# Side-chain requirements of a minibinder for a RusA-like Holliday junction resolvase

This site on a RusA-like Holliday junction resolvase poses a mixed chemical problem. Nonpolar side chains lie among charged ones and exposed loop backbone, so a binder must cover hydrophobic surface while supplying partners for the polar groups it shields from water.

Target sequence: MNKPMTIMLPIVPPTKTHQNKKIVHIGEHAKLADTKELKLVISDYLTLLKPYQPARPLTGPVSLKLAFVWPYRKSEPKKKRIGLIPKTTKPDWDNLAKTLQDVMTRLRFWEDDAQVYSASVDKWWGEEPQITITVQEGSEP

Starting binder, 65 residues: NEELLQKYLRMLKAIQVRIRELDEAADEAGGDDGSPDDQAELARLLDALAETRNIIAAIIDRMMQ

The binder's first helix lies mainly against target loops, its connecting loop reaches target Lys22, and its second helix meets the target's helical surface from Asp44 to Pro51. All structures and mutational effects are computed, not measured by experiment. Each trial makes one mutation in the working design, the best binder so far.

## The end of the first helix and the connecting loop

Once glutamate is introduced in place of Asp27, the binder is predicted to bind more tightly. Asp27 has no steady partner, whereas Glu27 forms a salt bridge with target Lys21, probably because its extra methylene extends its reach. The backbone of binder Gly31 also gains a hydrogen bond to target His18. The mutation is carried forward.

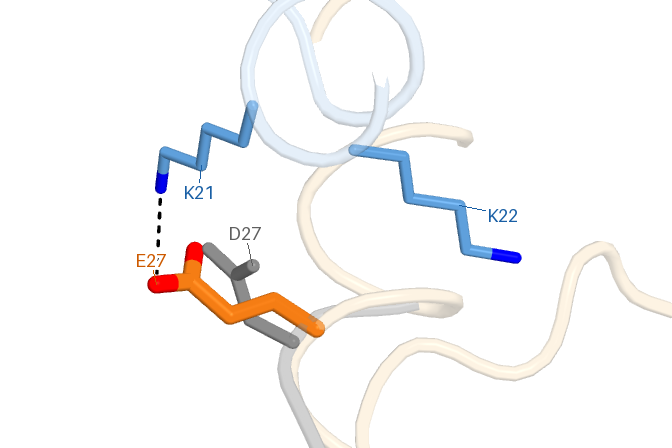
Glutamate (new side chain, orange) in place of Asp27 (old side chain, gray), with target Lys21 and Lys22 in blue. Throughout, dashed lines are the polar contacts of just the one model drawn; the text counts only contacts that most of the models share.

Histidine in place of Asp23 makes the modelled binder stick less tightly. Aspartate rests against target Thr17 and His18, while histidine meets target Thr15 and Lys16 and hydrogen-bonds to Glu37. The binder shifts, and its Lys13 loses a salt bridge with target Glu128. The new contacts apparently do not repay those lost.

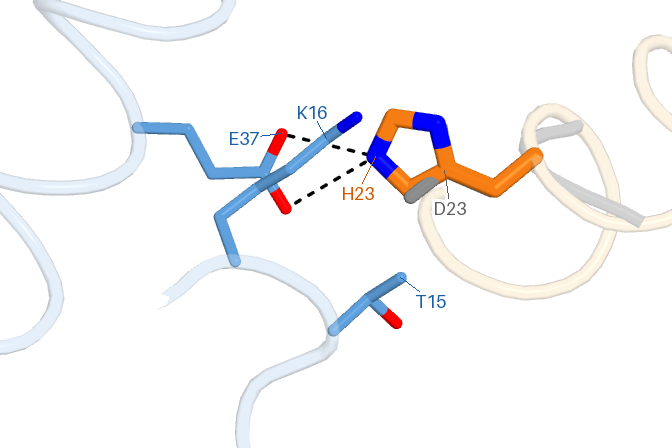
Histidine in place of Asp23, with the old binder superposed on the new pose beside target Thr15, Lys16 and Glu37.

Asparagine in place of Asp32 is computed to be roughly affinity-neutral. Aspartate only grazes target His18 and asparagine has no steady contact, suggesting that this charge matters little. Binder Gly31 loses its hydrogen bond without evident cost, and the working design keeps Asp32.

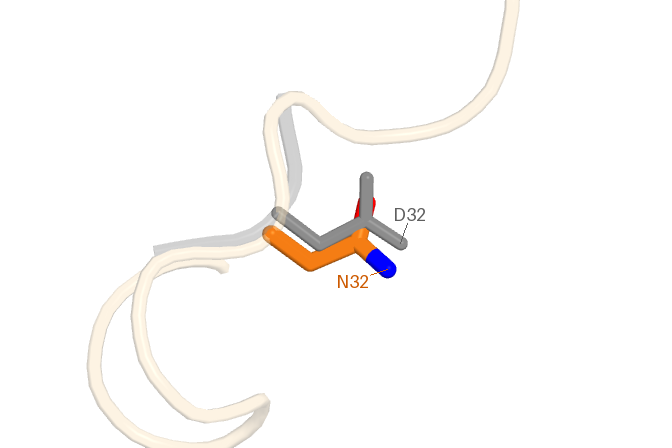
Asparagine in place of Asp32, with no target residue close enough to be drawn.

## The contact faces of both helices

With leucine in place of Gln16, the binder is expected to bind far more weakly. Glutamine touches target Val12 and hydrogen-bonds to its backbone. Leucine contacts target Ile11 and Val12 but cannot make that bond, which may leave a buried backbone group unpaired.

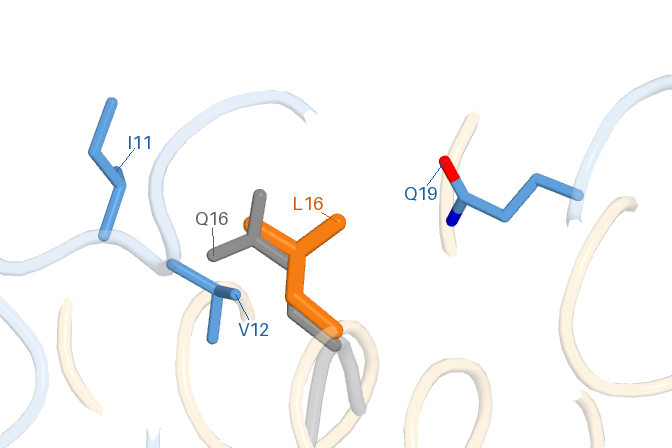
Leucine in place of Gln16, with target Ile11, Val12 and Gln19.

Once aspartate stands in place of Arg20, the design becomes a weaker predicted binder. Arginine lies against target Trp70, Pro71 and Trp125, close to the like charge of Lys87. Aspartate only brushes target Thr15 and Pro71, and binder Glu27 loses its salt bridge. A carboxylate may be costly to desolvate beside this largely nonpolar patch.

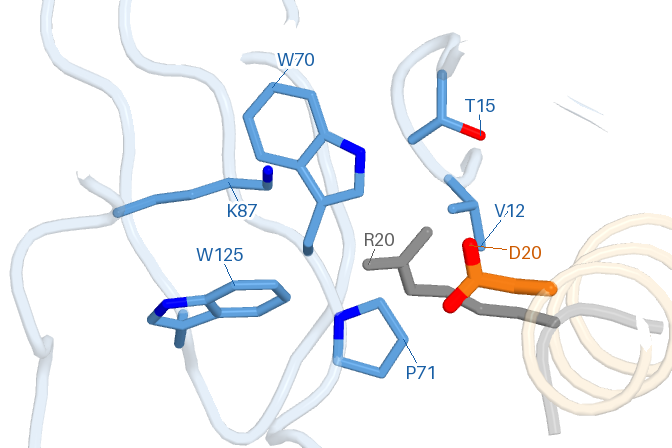
Aspartate in place of Arg20, with target Thr15, Trp70, Pro71, Lys87 and Trp125.

Tryptophan in place of Asp61 greatly loosens predicted binding. Aspartate pairs with target Lys50, and a bulky, neutral indole cannot supply that salt bridge. The variant cannot be placed reliably on the target, so its contacts are unknown.

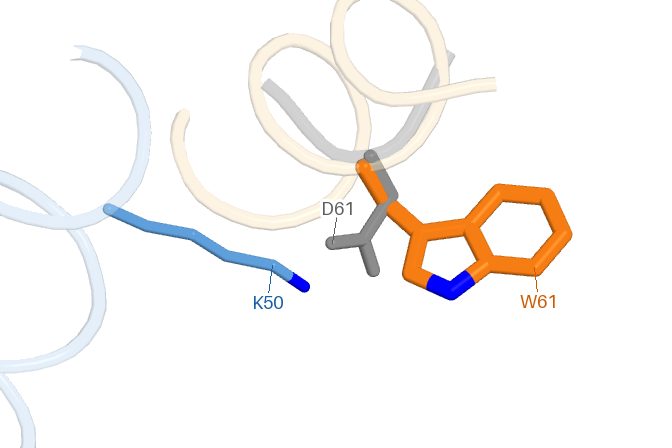
Tryptophan in place of Asp61, superposed on the earlier pose beside target Lys50.

Glutamate in place of Asp61 is predicted to reduce affinity. It preserves the charge but makes no steady contact with target Lys50, and binder Asp23, Ala26 and Gly31 also lose contacts. The pairing seems to depend on side-chain length as well as charge.

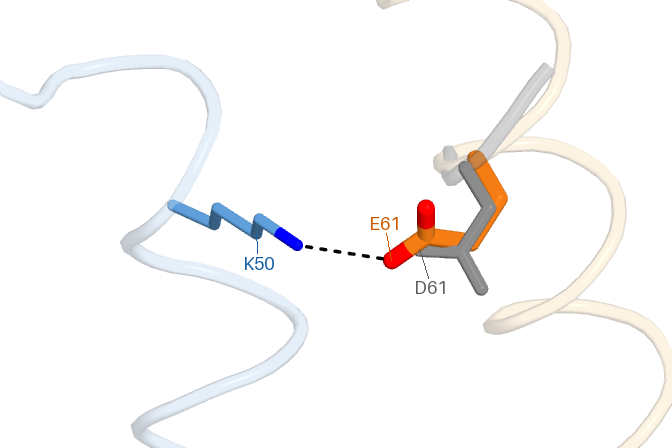
Glutamate in place of Asp61, with target Lys50.

With arginine in place of Lys13, the modelled binder holds about as strongly as before. Both residues contact target Pro10 and Pro129, pair with Glu128 and hydrogen-bond to the Pro129 backbone, and arginine also touches target Ile11. Either long, positive side chain appears to serve, and the working design retains lysine.

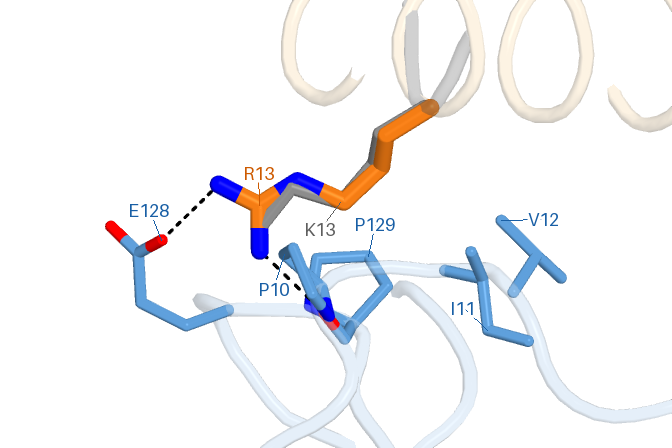
Arginine in place of Lys13, with target Pro10, Ile11, Glu128 and Pro129.

Once methionine is introduced in place of Ile60, predicted binding becomes much weaker. Both side chains contact target Thr47, Leu48 and Pro51, so those partners alone do not explain the drop. Neighbouring binder Asp61 loses its salt bridge with target Lys50, suggesting that branched isoleucine seats the helix better than flexible methionine.

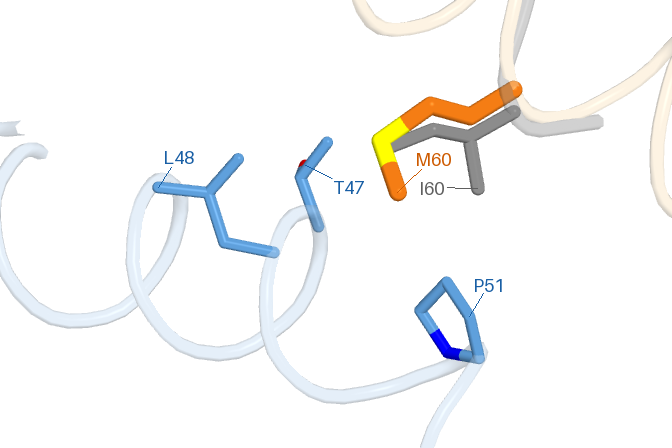
Methionine in place of Ile60, with target Thr47, Leu48 and Pro51.

Tryptophan in place of Gln16 makes the binder stick far less tightly in the prediction. The indole reaches target Val12, Glu37, Leu40 and Val41 and hydrogen-bonds to Asp44, but the bond to the Val12 backbone disappears. The binder also shifts, and its Glu24 loses a hydrogen bond to the backbone of target Lys74. Wider contact apparently cannot replace glutamine's fit.

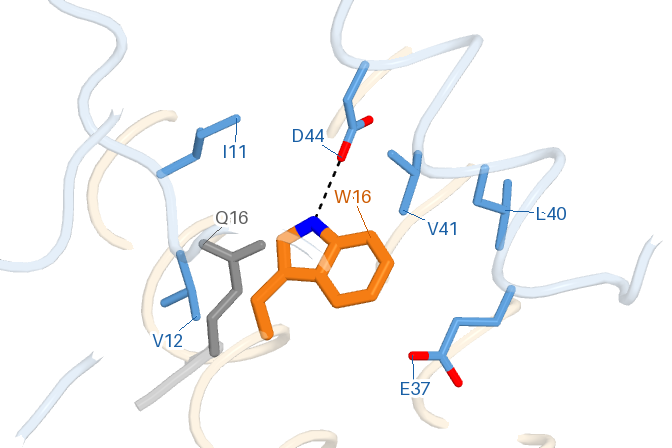
Tryptophan in place of Gln16, with target Val12, Glu37, Leu40, Val41 and Asp44.

Asparagine in place of Asp23 is computed to be strongly affinity-reducing. Despite its similar size, asparagine does not maintain aspartate's contacts with target Thr17 and His18, and binder Ala26, Glu27 and Gly31 lose contacts too. Together with the histidine trial, this suggests that the carboxylate holds this segment in position.

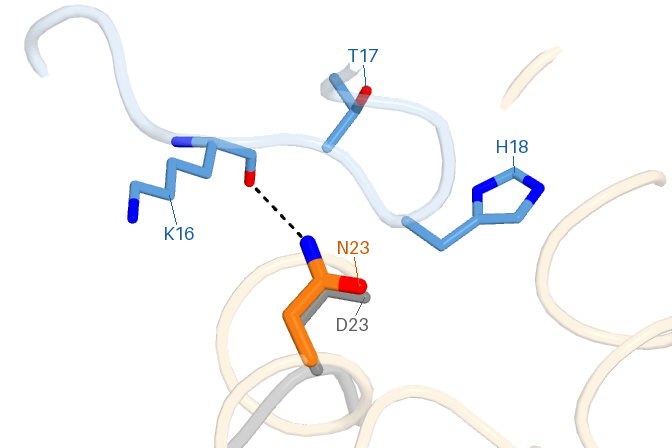
Asparagine in place of Asp23, with target Lys16, Thr17 and His18.

With glutamine in place of Arg53, binding is expected to be far weaker. Arginine lies against target Asp44 and forms a salt bridge that the shorter, neutral glutamine cannot make. That loss is a plausible cause, although no dependable bound structure emerges for the variant.

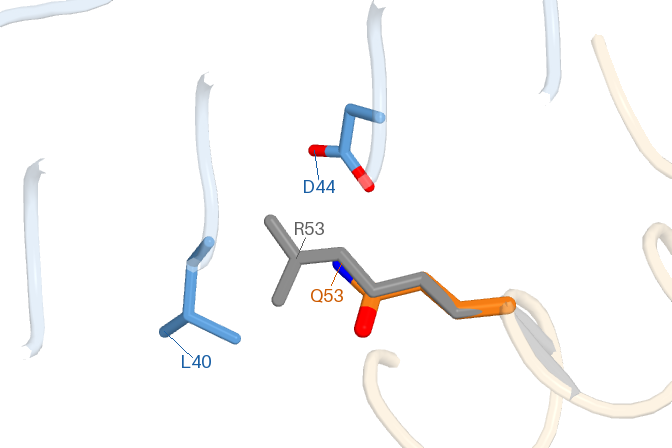
Glutamine in place of Arg53, superposed on the earlier pose beside target Leu40 and Asp44.

## The surface facing the target's loops

Once tryptophan is introduced in place of Lys13, the design becomes a much weaker predicted binder. Its position on the target is uncertain. Unlike lysine and arginine, tryptophan offers no charge to target Glu128, and its rigid ring may fit poorly by target Pro10 and Pro129.

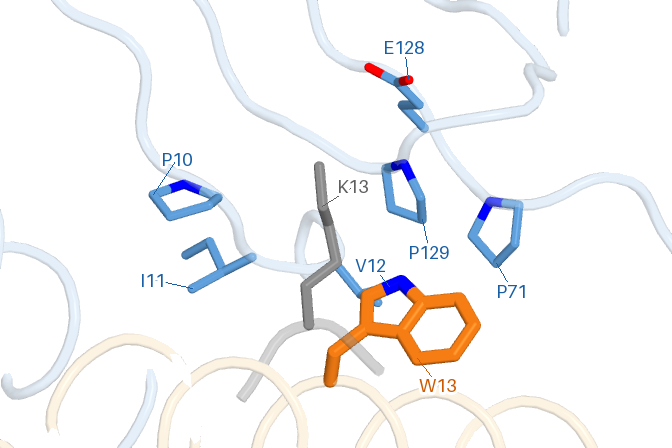
Tryptophan in place of Lys13, with target Pro10, Glu128 and Pro129.

Isoleucine in place of Arg20 leaves predicted binding about as tight as before. It keeps contact with target Pro71 and trades Trp70 and Trp125 for Val12 and Thr15. Removing a positive charge near target Lys87 may offset the losses, which include binder Glu27's salt bridge. The mutation is not retained.

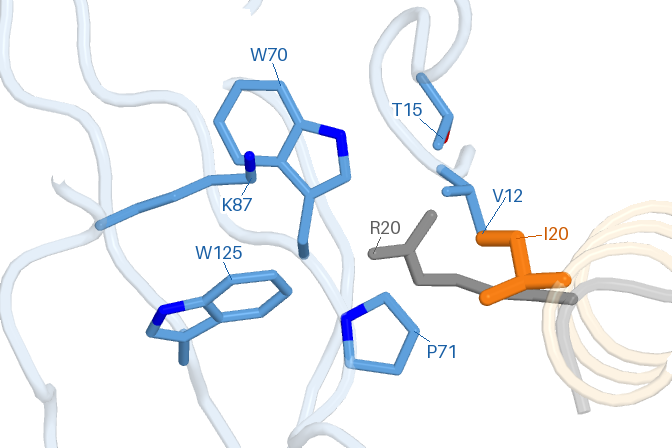
Isoleucine in place of Arg20, with target Val12, Thr15, Trp70, Pro71, Lys87 and Trp125.

Histidine in place of Gln16 is predicted to reduce affinity sharply. No trustworthy bound arrangement results, but the ring may be unable to reproduce glutamine's bond to the backbone of target Val12. Polarity alone seems insufficient here.

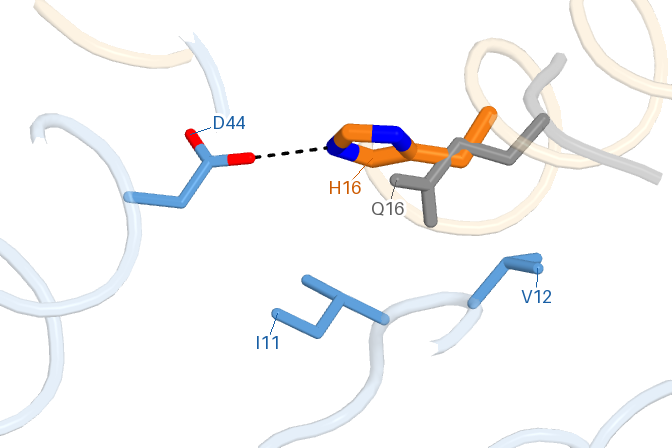
Histidine in place of Gln16, with target Ile11, Val12 and Asp44.

With alanine in place of Arg20, the binder is expected to bind about as strongly as before. Alanine gives up arginine's packing, and binder Glu27 again loses its salt bridge, so the contacts do not explain the tolerance. Arg20 appears to contribute little overall, though it stays in the working design.

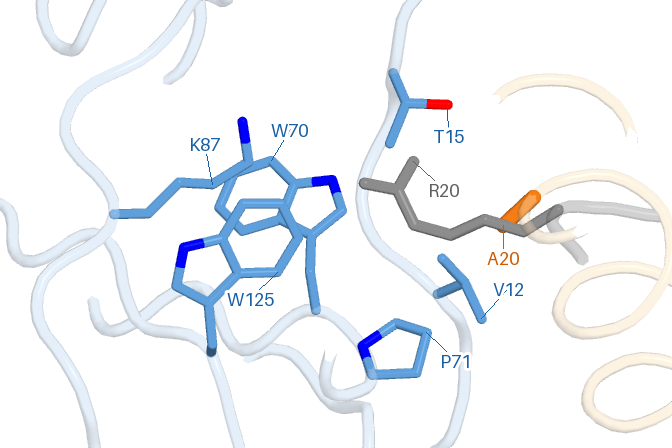
Alanine in place of Arg20, with target Trp70, Pro71, Lys87 and Trp125.

Once alanine stands in place of Leu9, computed binding becomes far weaker. Leucine covers target Pro10, and a methyl group is probably too small to preserve this hydrophobic contact. How the variant would sit on the target remains unresolved.

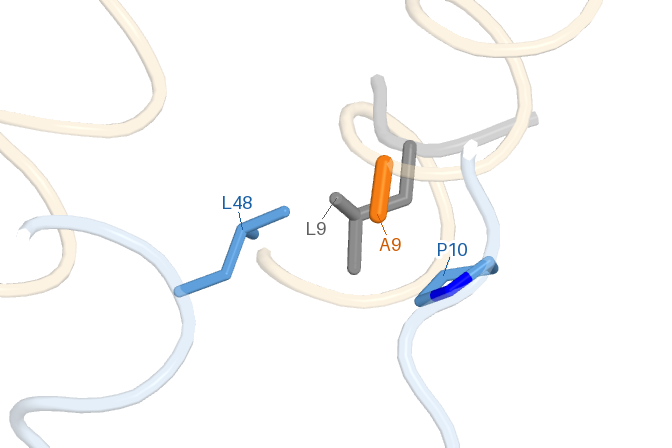
Alanine in place of Leu9, with target Pro10 and Leu48.

Tyrosine in place of Gly31 makes the modelled binder stick less tightly. The backbone hydrogen bond to target His18 is lost, tyrosine finds no steady partner, and binder Asp23, Ala26 and Glu27 shed contacts. Glycine may permit a loop shape that tyrosine disfavors.

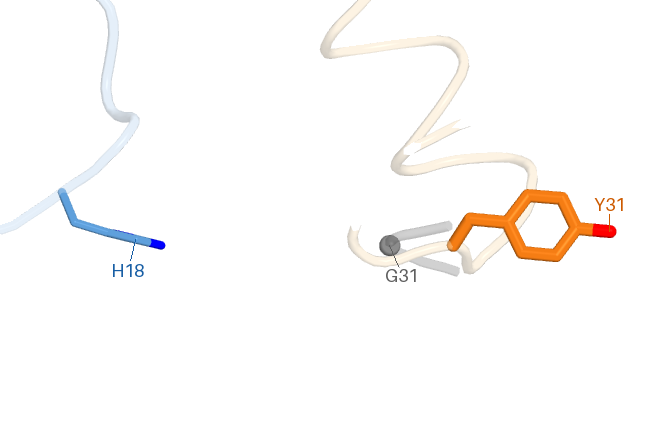
Tyrosine in place of Gly31, with target His18.

Phenylalanine in place of Leu12 is predicted to enhance affinity. Leucine scarcely reaches target Ile11, whereas the larger ring settles against it, probably burying more nonpolar surface. Binder Asp33 and Arg53 also gain contacts with target Lys22 and Leu40, respectively. The mutation joins the working design.

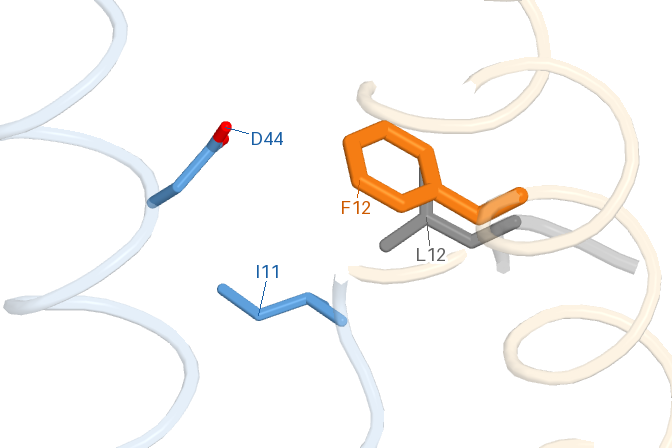
Phenylalanine in place of Leu12, with target Ile11 and Asp44.

## The interface as a whole

The best design carries glutamate in place of Asp27 and phenylalanine in place of Leu12. Its interface is modelled with confidence, and it is predicted to bind far more tightly than the starting binder.

Final sequence: NEELLQKYLRMFKAIQVRIRELDEAAEEAGGDDGSPDDQAELARLLDALAETRNIIAAIIDRMMQ

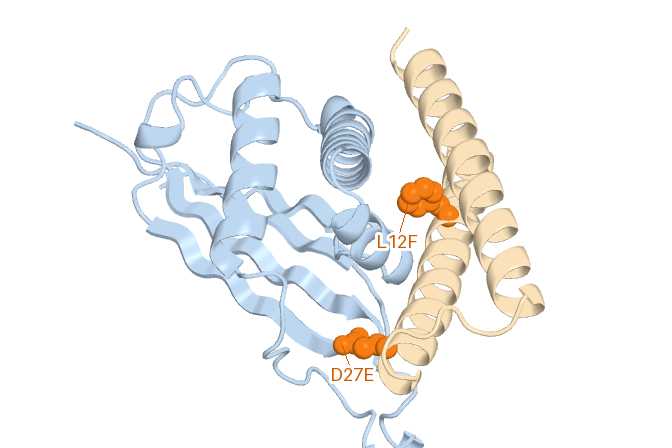
The final complex, with the target in pale blue, the binder in pale orange, and binder Phe12 and Glu27 as orange spheres.

On the binder's first helix, the predictions favor substantial hydrophobic side chains, Leu9 and Phe12, against target Pro10 and Ile11. They favor lysine or arginine at position 13 for target Glu128, Gln16 for the backbone of target Val12, and Asp23 beside target Thr17 and His18. Glutamate is preferred to aspartate at position 27, opposite target Lys21, and glycine to tyrosine at loop position 31. On the second helix, they favor branched Ile60 against target Thr47, Leu48 and Pro51, with binder Arg53 and Asp61 pairing with target Asp44 and Lys50.

Binder position 32 tolerates asparagine, and position 20 accepts isoleucine or alanine but fares worse with aspartate. The predictions argue against tryptophan at positions 13, 16 and 61, against shrinking Leu9, and against neutralizing Asp23 or Arg53. Even conservative mutations at Ile60 and Asp61 are disfavored, while added size is rewarded at positions 12 and 27, where the original side chain falls short of a chemically compatible partner.